A histidine sits in a loop of the binding site on this archaeal adenylate kinase, and the starting design, a 66-residue minibinder, met it with aspartate and valine side chains. All structures here were computed, and every effect on binding is a prediction that no experiment has checked.

Target sequence: MKVIIGGIPGVGKTTVLDELVKEGFRVENYGDAMLKEAISRDYAKNRDELRKLPVEKQKEIQKVAADKLAQISDVIIDTHFSINTKGGYLPGLPVKVLEAINPDLFISIEADPLEIFERRKNDPRRNRDKDSLERIRAHLDANRSYGITYSAMTGSPFLVVMNENGKVKEASAKIISVIRPNDGGEQ

Starting binder: NMFDIILDVLKRIGDTKGYNMIKKTKDWFEEEYGPNLDVDFVVTEDEDGDLVIVPAPFADLVEEFQ

Structure prediction before any mutation:
């Protein structure tokens, strides 16, 4: 079963994915998969060199990473449905990558916009004065709309999972119940 | 183009809010780059430092927004 998981910054996607890894699920980050392929082919030594590769090599790496992830029988693919910019919200998954993965399920990890706002404010890595509750709501809406679109394009079901403060195990348990309905409920 | 596929799906499912938001994004980029947005995706970094893929003309906008 191939599952694609997305969620905007501050929903706690990494924390939910960490719980899934503890439960024995294989989690693969798409960005990391691209970097691994670029390194193994001697195209790049690091992420900065990868970003500077000619467009044709970057396209190759996108496809090869997707193809390798698609060969894994049971995998959770950590990626991005949408990318926030000054000009709006960009699609984060081109048709060719979606076709290569051929997922069985899309999961959008979401949270209350106020909880996201507070998490972002308390994150020392973030220094964005332009993070507002209104912009967080807009990004959540756009991200869900992109995810539903990818679901429709691939014919795969779409699931929203809420990750409330202090309830990461409940969020991970919901995902497990859908991915392994006979096993997830008993573990 | 990818925007046209996405907008068609959003229209069919009745997601008016999503349609309008993504239409604004498409219209902005058509004004800057012309009406044919059949472009390749390139690798950049998001605000959390994750490697992501975006349409090539827009990679600098992701960095600027950081």
């Amino acid at each position: 079963m191939k599952v694609i998981i997305g969620g905007i910054p501050g929903v706690g996607k990494t924390t939910v994915l960490d719980e899934l890894v503890k439960e024995g699920f294989r989690v693969e980050n798409y960005g990391d998969a691209m970097l691994k392929e670029a390194i193994s082919r001697d195209y790049a030594k690091n992420r900065d060199e990868l970003r500077k590769l000619p467009v044709e090599k970057q396209k190759e790496i996108q496809k090869v990473a997707a193809d390798k992830l698609a060969q894994i029988s049971d995998v959770i693919i950590d990626t991005h449905f949408s990318i926030n910019t000054k000009g709006g919200y960009l699609p984060g998954l081109p048709v060719k990558v979606l076709e290569a993965i051929n997922p069985d399920l899309f999961i959008s990890i979401e949270a209350d916009p106020l909880e996201i706002f507070e998490r972002r404010k308390n994150d020392p890595r973030r220094n964005r004065d332009k993070d507002s509750l209104e912009r967080i709501r807009a990004h959540l809406d756009a991200n869900r709309s992109y995810g539903i679109t990818y679901s429709a394009m691939t014919g795969s079901p779409f699931l929203v999972v809420m990750n409330e403060n202090g309830k990461v195990k409940e969020a991970s348990a919901k995902i497990i119940s859908v991915i392994r309905p006979n096993d997830g409920g008993e573990q | 183009n990818m925007f046209d596929i996405i907008l068609d799906v959003l229209k069919r499912i009745g997601d008016t809010k999503g349609y309008n938001m993504i239409k604004k994004t498409k219209d902005w980029f058509e004004e800057e780059y012309g009406p044919n947005l059949d472009v390749d995706f390139v690798v950049t970094e998001d605000e959390d430092g994750d490697l992501v893929i975006v349409p090539a003309p827009f990679a600098d906008l992701v960095e600027e927004f950081q």

That histidine was the target's H80. Nearby, the binder's strands lay against the target's M34, Q58 and Q62, while its first two helices covered the target's G87 to V95 and D141 to M153. Each candidate was compared with the parent sequence, the best design up to that point, and all mutations were in the binder.

The first candidate combined M2E, M21Q, T25S and F41Y, and was predicted to bind more tightly. In helix 1, E2 gave up much of methionine's packing, including that against the target's Y150 and M153, but hydrogen-bonded to the backbone of target V95. In helix 2, Q21 similarly traded some packing for bonds to the target backbone at A138 and A142. S25 kept threonine's bond to the backbone of target Y89, and Y41, on strand 1, kept its backbone bond to target Q62. Polar groups reaching exposed backbone may have helped, though no mutation was isolated. All four entered the parent sequence.

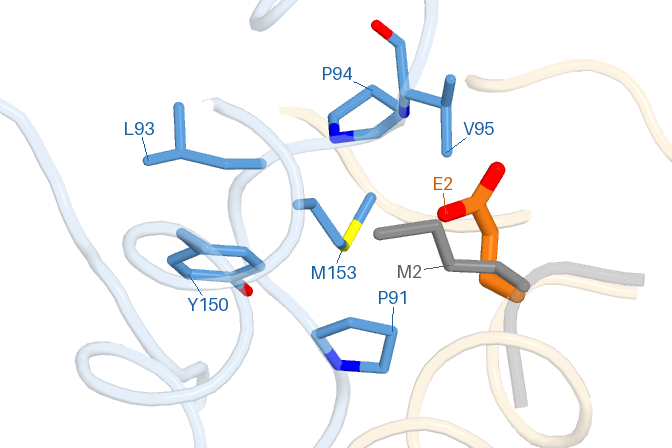
M2E, with the old side chain gray, the new one orange and target residues, including P94, V95 and M153, blue. These views use one predicted model apiece and draw its polar contacts as dashes; the text goes by what most predictions agree on, which may be fewer bonds.

L10I, K17L, I22L and V52R together gave a candidate predicted to bind far more weakly. It could not be placed reliably on the target, so only the old contacts offered clues. L10 had rested on target S145, I22 on Y146, and V52 on H80 and I83, while K17 had formed a salt bridge with target D141. Leucine cannot make that bridge, and arginine may have been too long and polar to replace the valine.

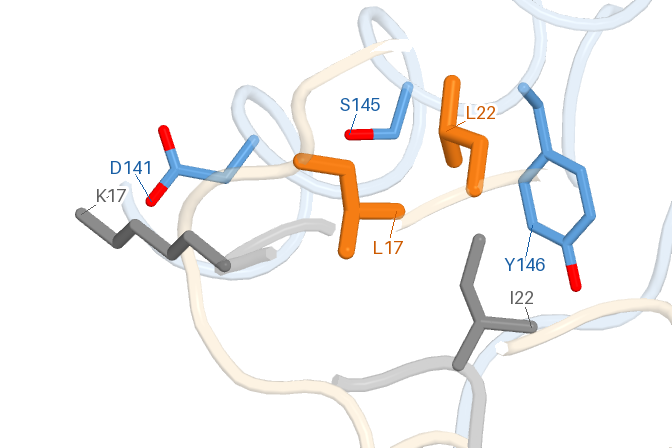
I22L and K17L, overlaid on the parent's pose, near target D141, S145 and Y146.

Weaker binding was predicted for E2Q, S25T, P35K and Y41F. Q2 actually touched more of the target, adding a backbone bond at L93, and T25 and F41 kept their predecessors' hydrogen bonds. Loop position 35 made no lasting contact either way. Elsewhere, binder F3 lost target L90, and binder F29 lost T85 and G88. That loosening might have mattered, but the mutated residues' own contacts did not explain the result.

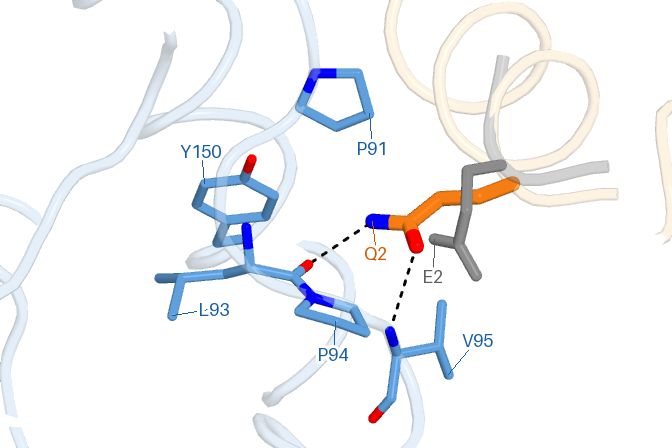
E2Q beside target P91, L93, P94 and V95.

A candidate with E2M, Y41F, I53E and F58L was predicted to bind more weakly than the parent sequence. M2 touched only target P91 and could not bond to the V95 backbone. On strand 2, E53 hydrogen-bonded to target Y30 but put a charge against the nonpolar M34 and P94, possibly at the cost of shedding water. F41 and L58 preserved the earlier contacts.

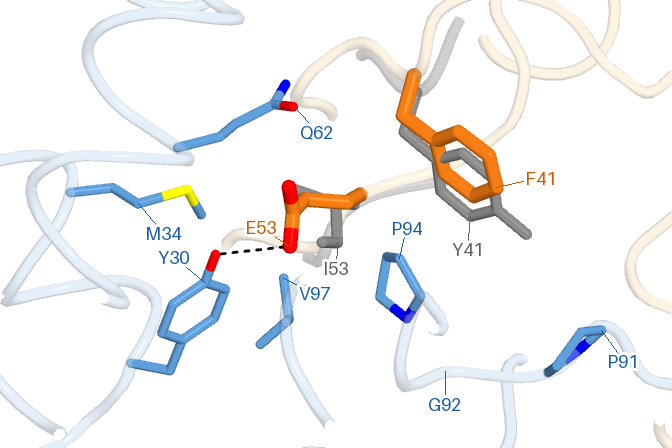
I53E and Y41F among target Y30, M34, Q62 and P94.

V43I alone left predicted binding about the same. Valine on strand 1 had packed against the target's M34, L50 and Q58, with a backbone bond to Q58. Isoleucine kept these and reached Q62, so the extra carbon apparently fitted without adding much. The parent sequence retained valine.

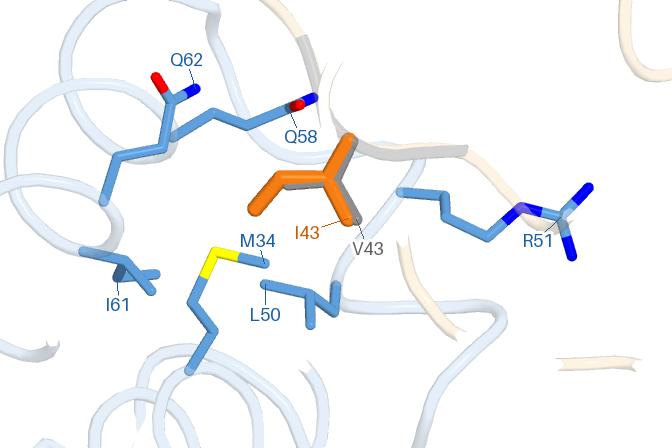
V43I with target M34, L50, Q58 and Q62.

With F3R, T44I, D50L and F65D, the candidate was predicted to bind more weakly. R3 still touched target P91 but lost L90, a nonpolar surface that presumably suited a ring better than a charge. L50 of the binder lost aspartate's hydrogen bond to target H80, and D65 in helix 3 let go of the target's N84 to K86. Position 44 only grazed target R51 before and after. The cost could not be divided among these changes.

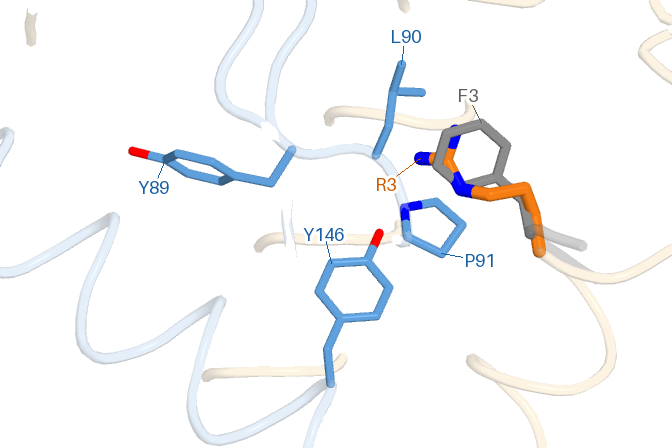
F3R near target Y89, L90, P91 and Y146.

The combination of K17A, W28F, V43F and L51I made little difference to predicted binding. A17 lost the salt bridge to target D141, and F28 kept target G87 but not K86. Meanwhile F43 extended to the target's R51, I61 and Q62, and binder I51 exchanged target R51 for L35 and L50. Gains may have offset losses, or the bridge may have been worth little. None of these mutations was kept.

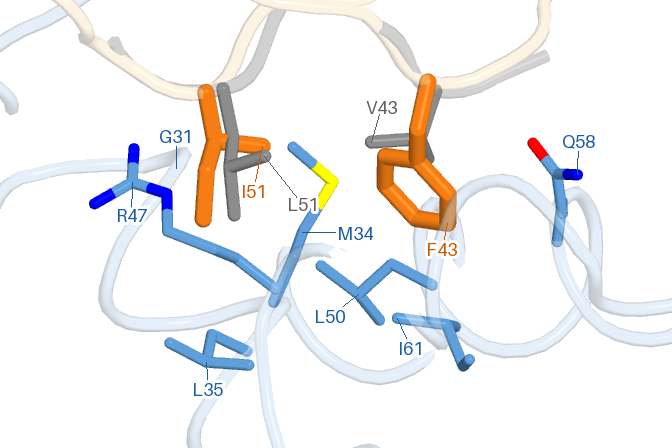
V43F and L51I facing target M34, L35, R47 and L50.

For F3I, D15Y, I22S and Y41F, the prediction was much weaker binding. No dependable pose emerged. In the parent sequence, F3 had covered target L90 and P91, D15 had hydrogen-bonded from a loop to S145, I22 had packed on Y146, and Y41 had touched P94. Serine offers little to an aromatic ring, and tyrosine is a bulky substitute for aspartate, so several changes could have been responsible.

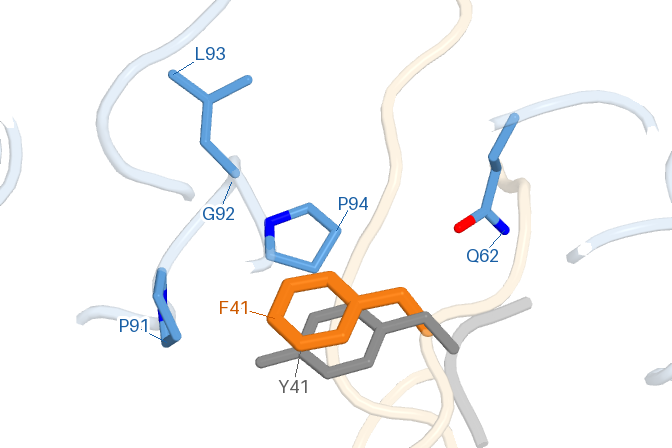
Y41F beside target Q62, P91 and P94.

F58L on its own was predicted to bind more tightly. Both side chains packed from helix 3 against target L90. Binder F65 gained a backbone bond to target K130, while binder V43 and V54 lost packing on Q58 and I83, respectively. The smaller leucine may have let the helix settle differently, though the contacts gave no clear explanation. L58 joined the parent sequence. It had also appeared in an earlier candidate predicted to bind more weakly, which showed how companion mutations can mask a useful one.

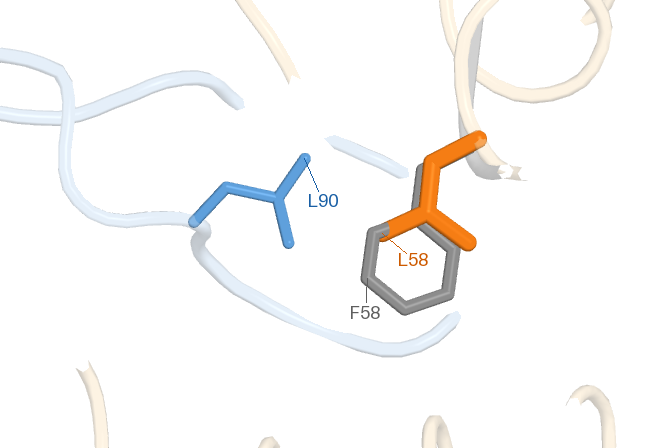
F58L against target L90.

A candidate carrying F3L, S25T, E47I and L51N was predicted to bind much more weakly. L3 lost target L90, while T25 kept serine's contacts. In the loop between the strands, I47 still touched target P9 but forfeited glutamate's salt bridge with R126 and hydrogen bond to N84. N51 bonded to the backbone of target G31 but no longer packed on R47. Mismatched polarity at binder positions 47 and 51 was a plausible cause.

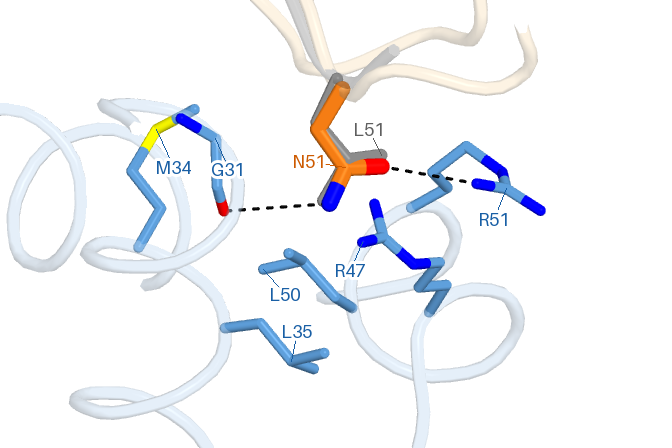
L51N near target G31, M34 and R47.

Predicted binding fell sharply with K17Y, Q21E, I22K and L61V. The model found no trustworthy arrangement for the pair. Y17 could not form lysine's salt bridge to target D141, and E21 lacked the amide that could donate hydrogen bonds to the target backbone. K22 put a charge where isoleucine had met target Y146, and V61 shortened a side chain that had reached target T85 and K86. Position 22 had now been changed in three candidates without a reliable pose, always alongside other mutations.

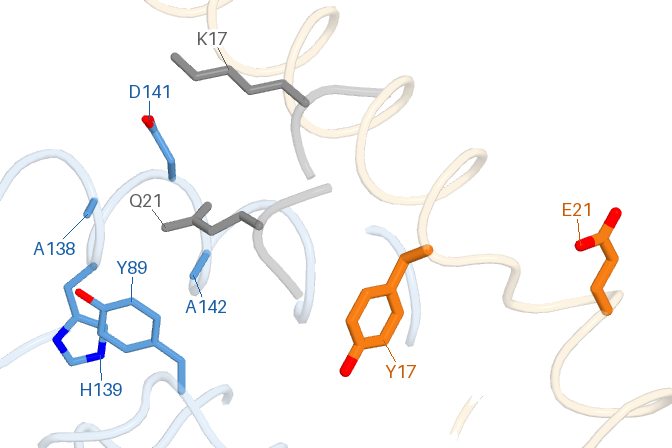
Q21E and K17Y, overlaid on the parent's pose, near target A138, D141 and A142.

V43I, tried in the parent sequence that now held L58, again left predicted binding essentially unchanged. Isoleucine added packing on target Q58 and Q62 to valine's contacts with M34 and L50, while binder V42 lost Q58. It was not adopted.

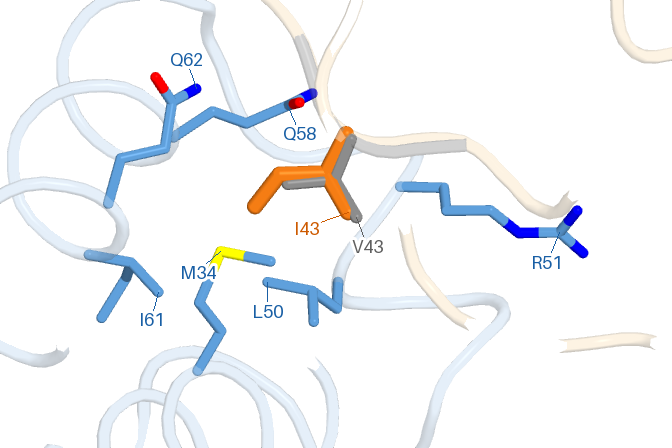
V43I among target M34, L50, Q58 and Q62.

The single mutation I53A was predicted to bind about as tightly as the parent sequence. Alanine kept only target Q62, giving up Y30, M34 and P94, while binder V42 and V43 picked up V55 and Q62, respectively. The larger side chain therefore seemed dispensable, perhaps because its neighbors compensated. The parent sequence stayed as it was.

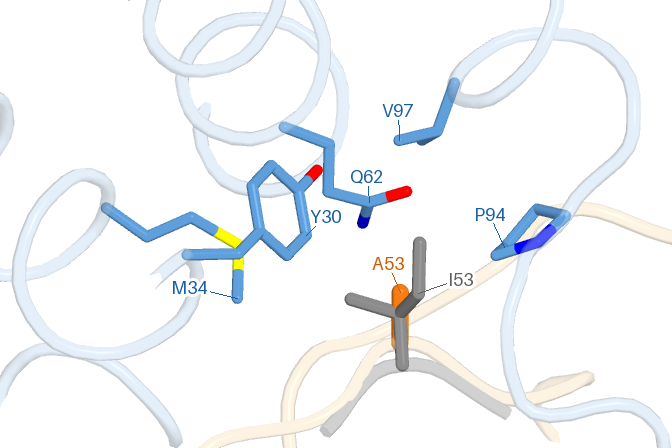
I53A near target Y30, M34, Q62 and P94.

E2L, L10I, Y41W and G49S produced a candidate predicted to bind far more weakly. L2 lost the bond to target V95, and I10 only brushed S145, where leucine had packed. W41 added target P91, and S49 kept glycine's backbone bond to target R47. The unchanged binder Q21 also lost its bonds to target A138 and A142, suggesting that the first two helices had shifted.

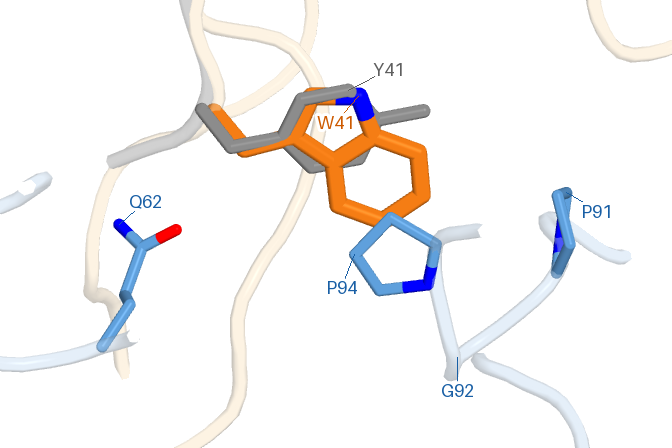
Y41W beside target Q62, P91 and P94.

No clear change in predicted binding followed Q21D, F29Y, L51F and F65S. D21 lost steady contact, and S65 gave up much of phenylalanine's packing, though it bonded to the backbone of target K86. In helix 2, Y29 added hydrogen bonds to target T85 and the backbone of G88 and Y89, while F51 spread onto the target's L35, L50 and R51. These effects may have balanced, and the candidate was set aside.

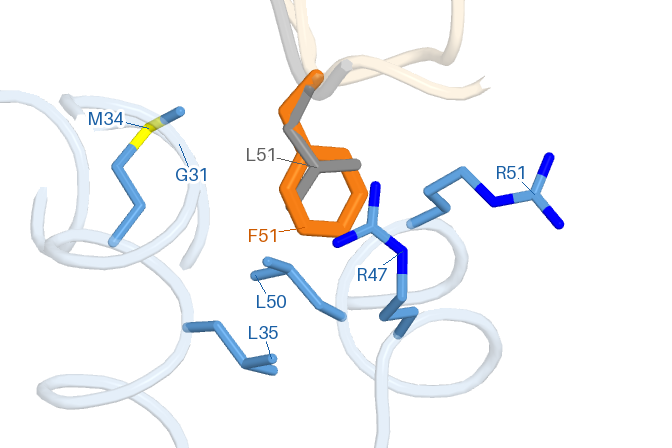
L51F against target G31, L35, R47, L50 and R51.

K24A, E31A, V43I and I53A together were predicted to bind more tightly. Binder positions 24 and 31 had no lasting target contact before or after, although alanine may have stabilized helix 2. I43 added the target's Q58, I61 and Q62 to its packing, while A53 touched only Q62. Enlarging one strand residue and shrinking the other may have improved the fit, but neither had helped alone and the helix mutations could not be excluded. All four were kept.

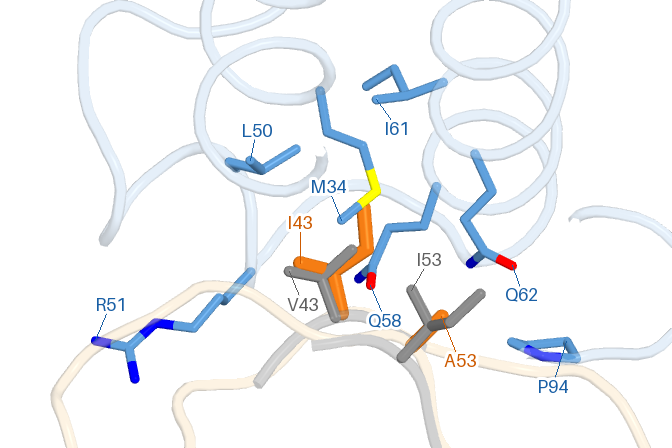
V43I and I53A with target M34, Q58, I61 and Q62.

This candidate was the best overall, with a confidently modeled interface, and was predicted to bind far more tightly than the starting design. It carried M2E, M21Q, K24A, T25S, E31A, F41Y, V43I, I53A and F58L.

Final binder: NEFDIILDVLKRIGDTKGYNQIKASKDWFEAEYGPNLDVDYVITEDEDGDLVAVPAPLADLVEEFQ

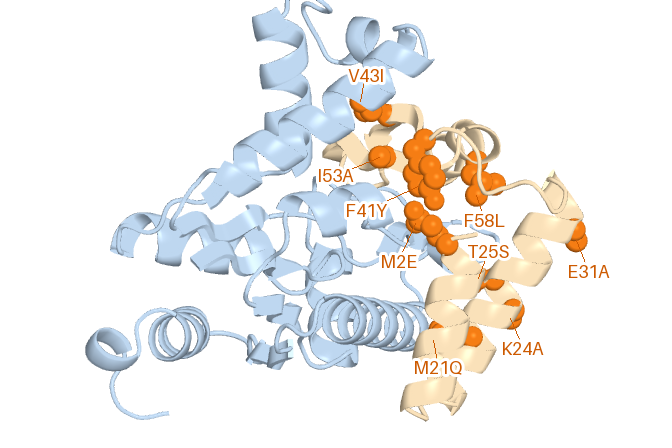
The whole final complex, with the target pale blue, the binder pale orange and side chains that differ from the start as orange spheres.

The predictions favored a binder that covered the target's nonpolar surfaces: F3 and L58 on target L90, L10 on S145, I22 on Y146, and I43 near M34 and L50, paired with a small A53. Binder position 51 accommodated several hydrophobic side chains. Around this packing, the favored designs used E2, Q21 and S25 to reach the target backbone, Y41 beside target P94, D50 at target H80, and acidic residues at 47 and 48 opposite target R126. The predictions argued against charges at binder positions 3, 22, 52 and 53, against reshaping L10 or I22, and against replacing E2, E47 or D50 with hydrophobic residues. Those cautions all came from combined mutations, and only F58L improved predicted binding by itself.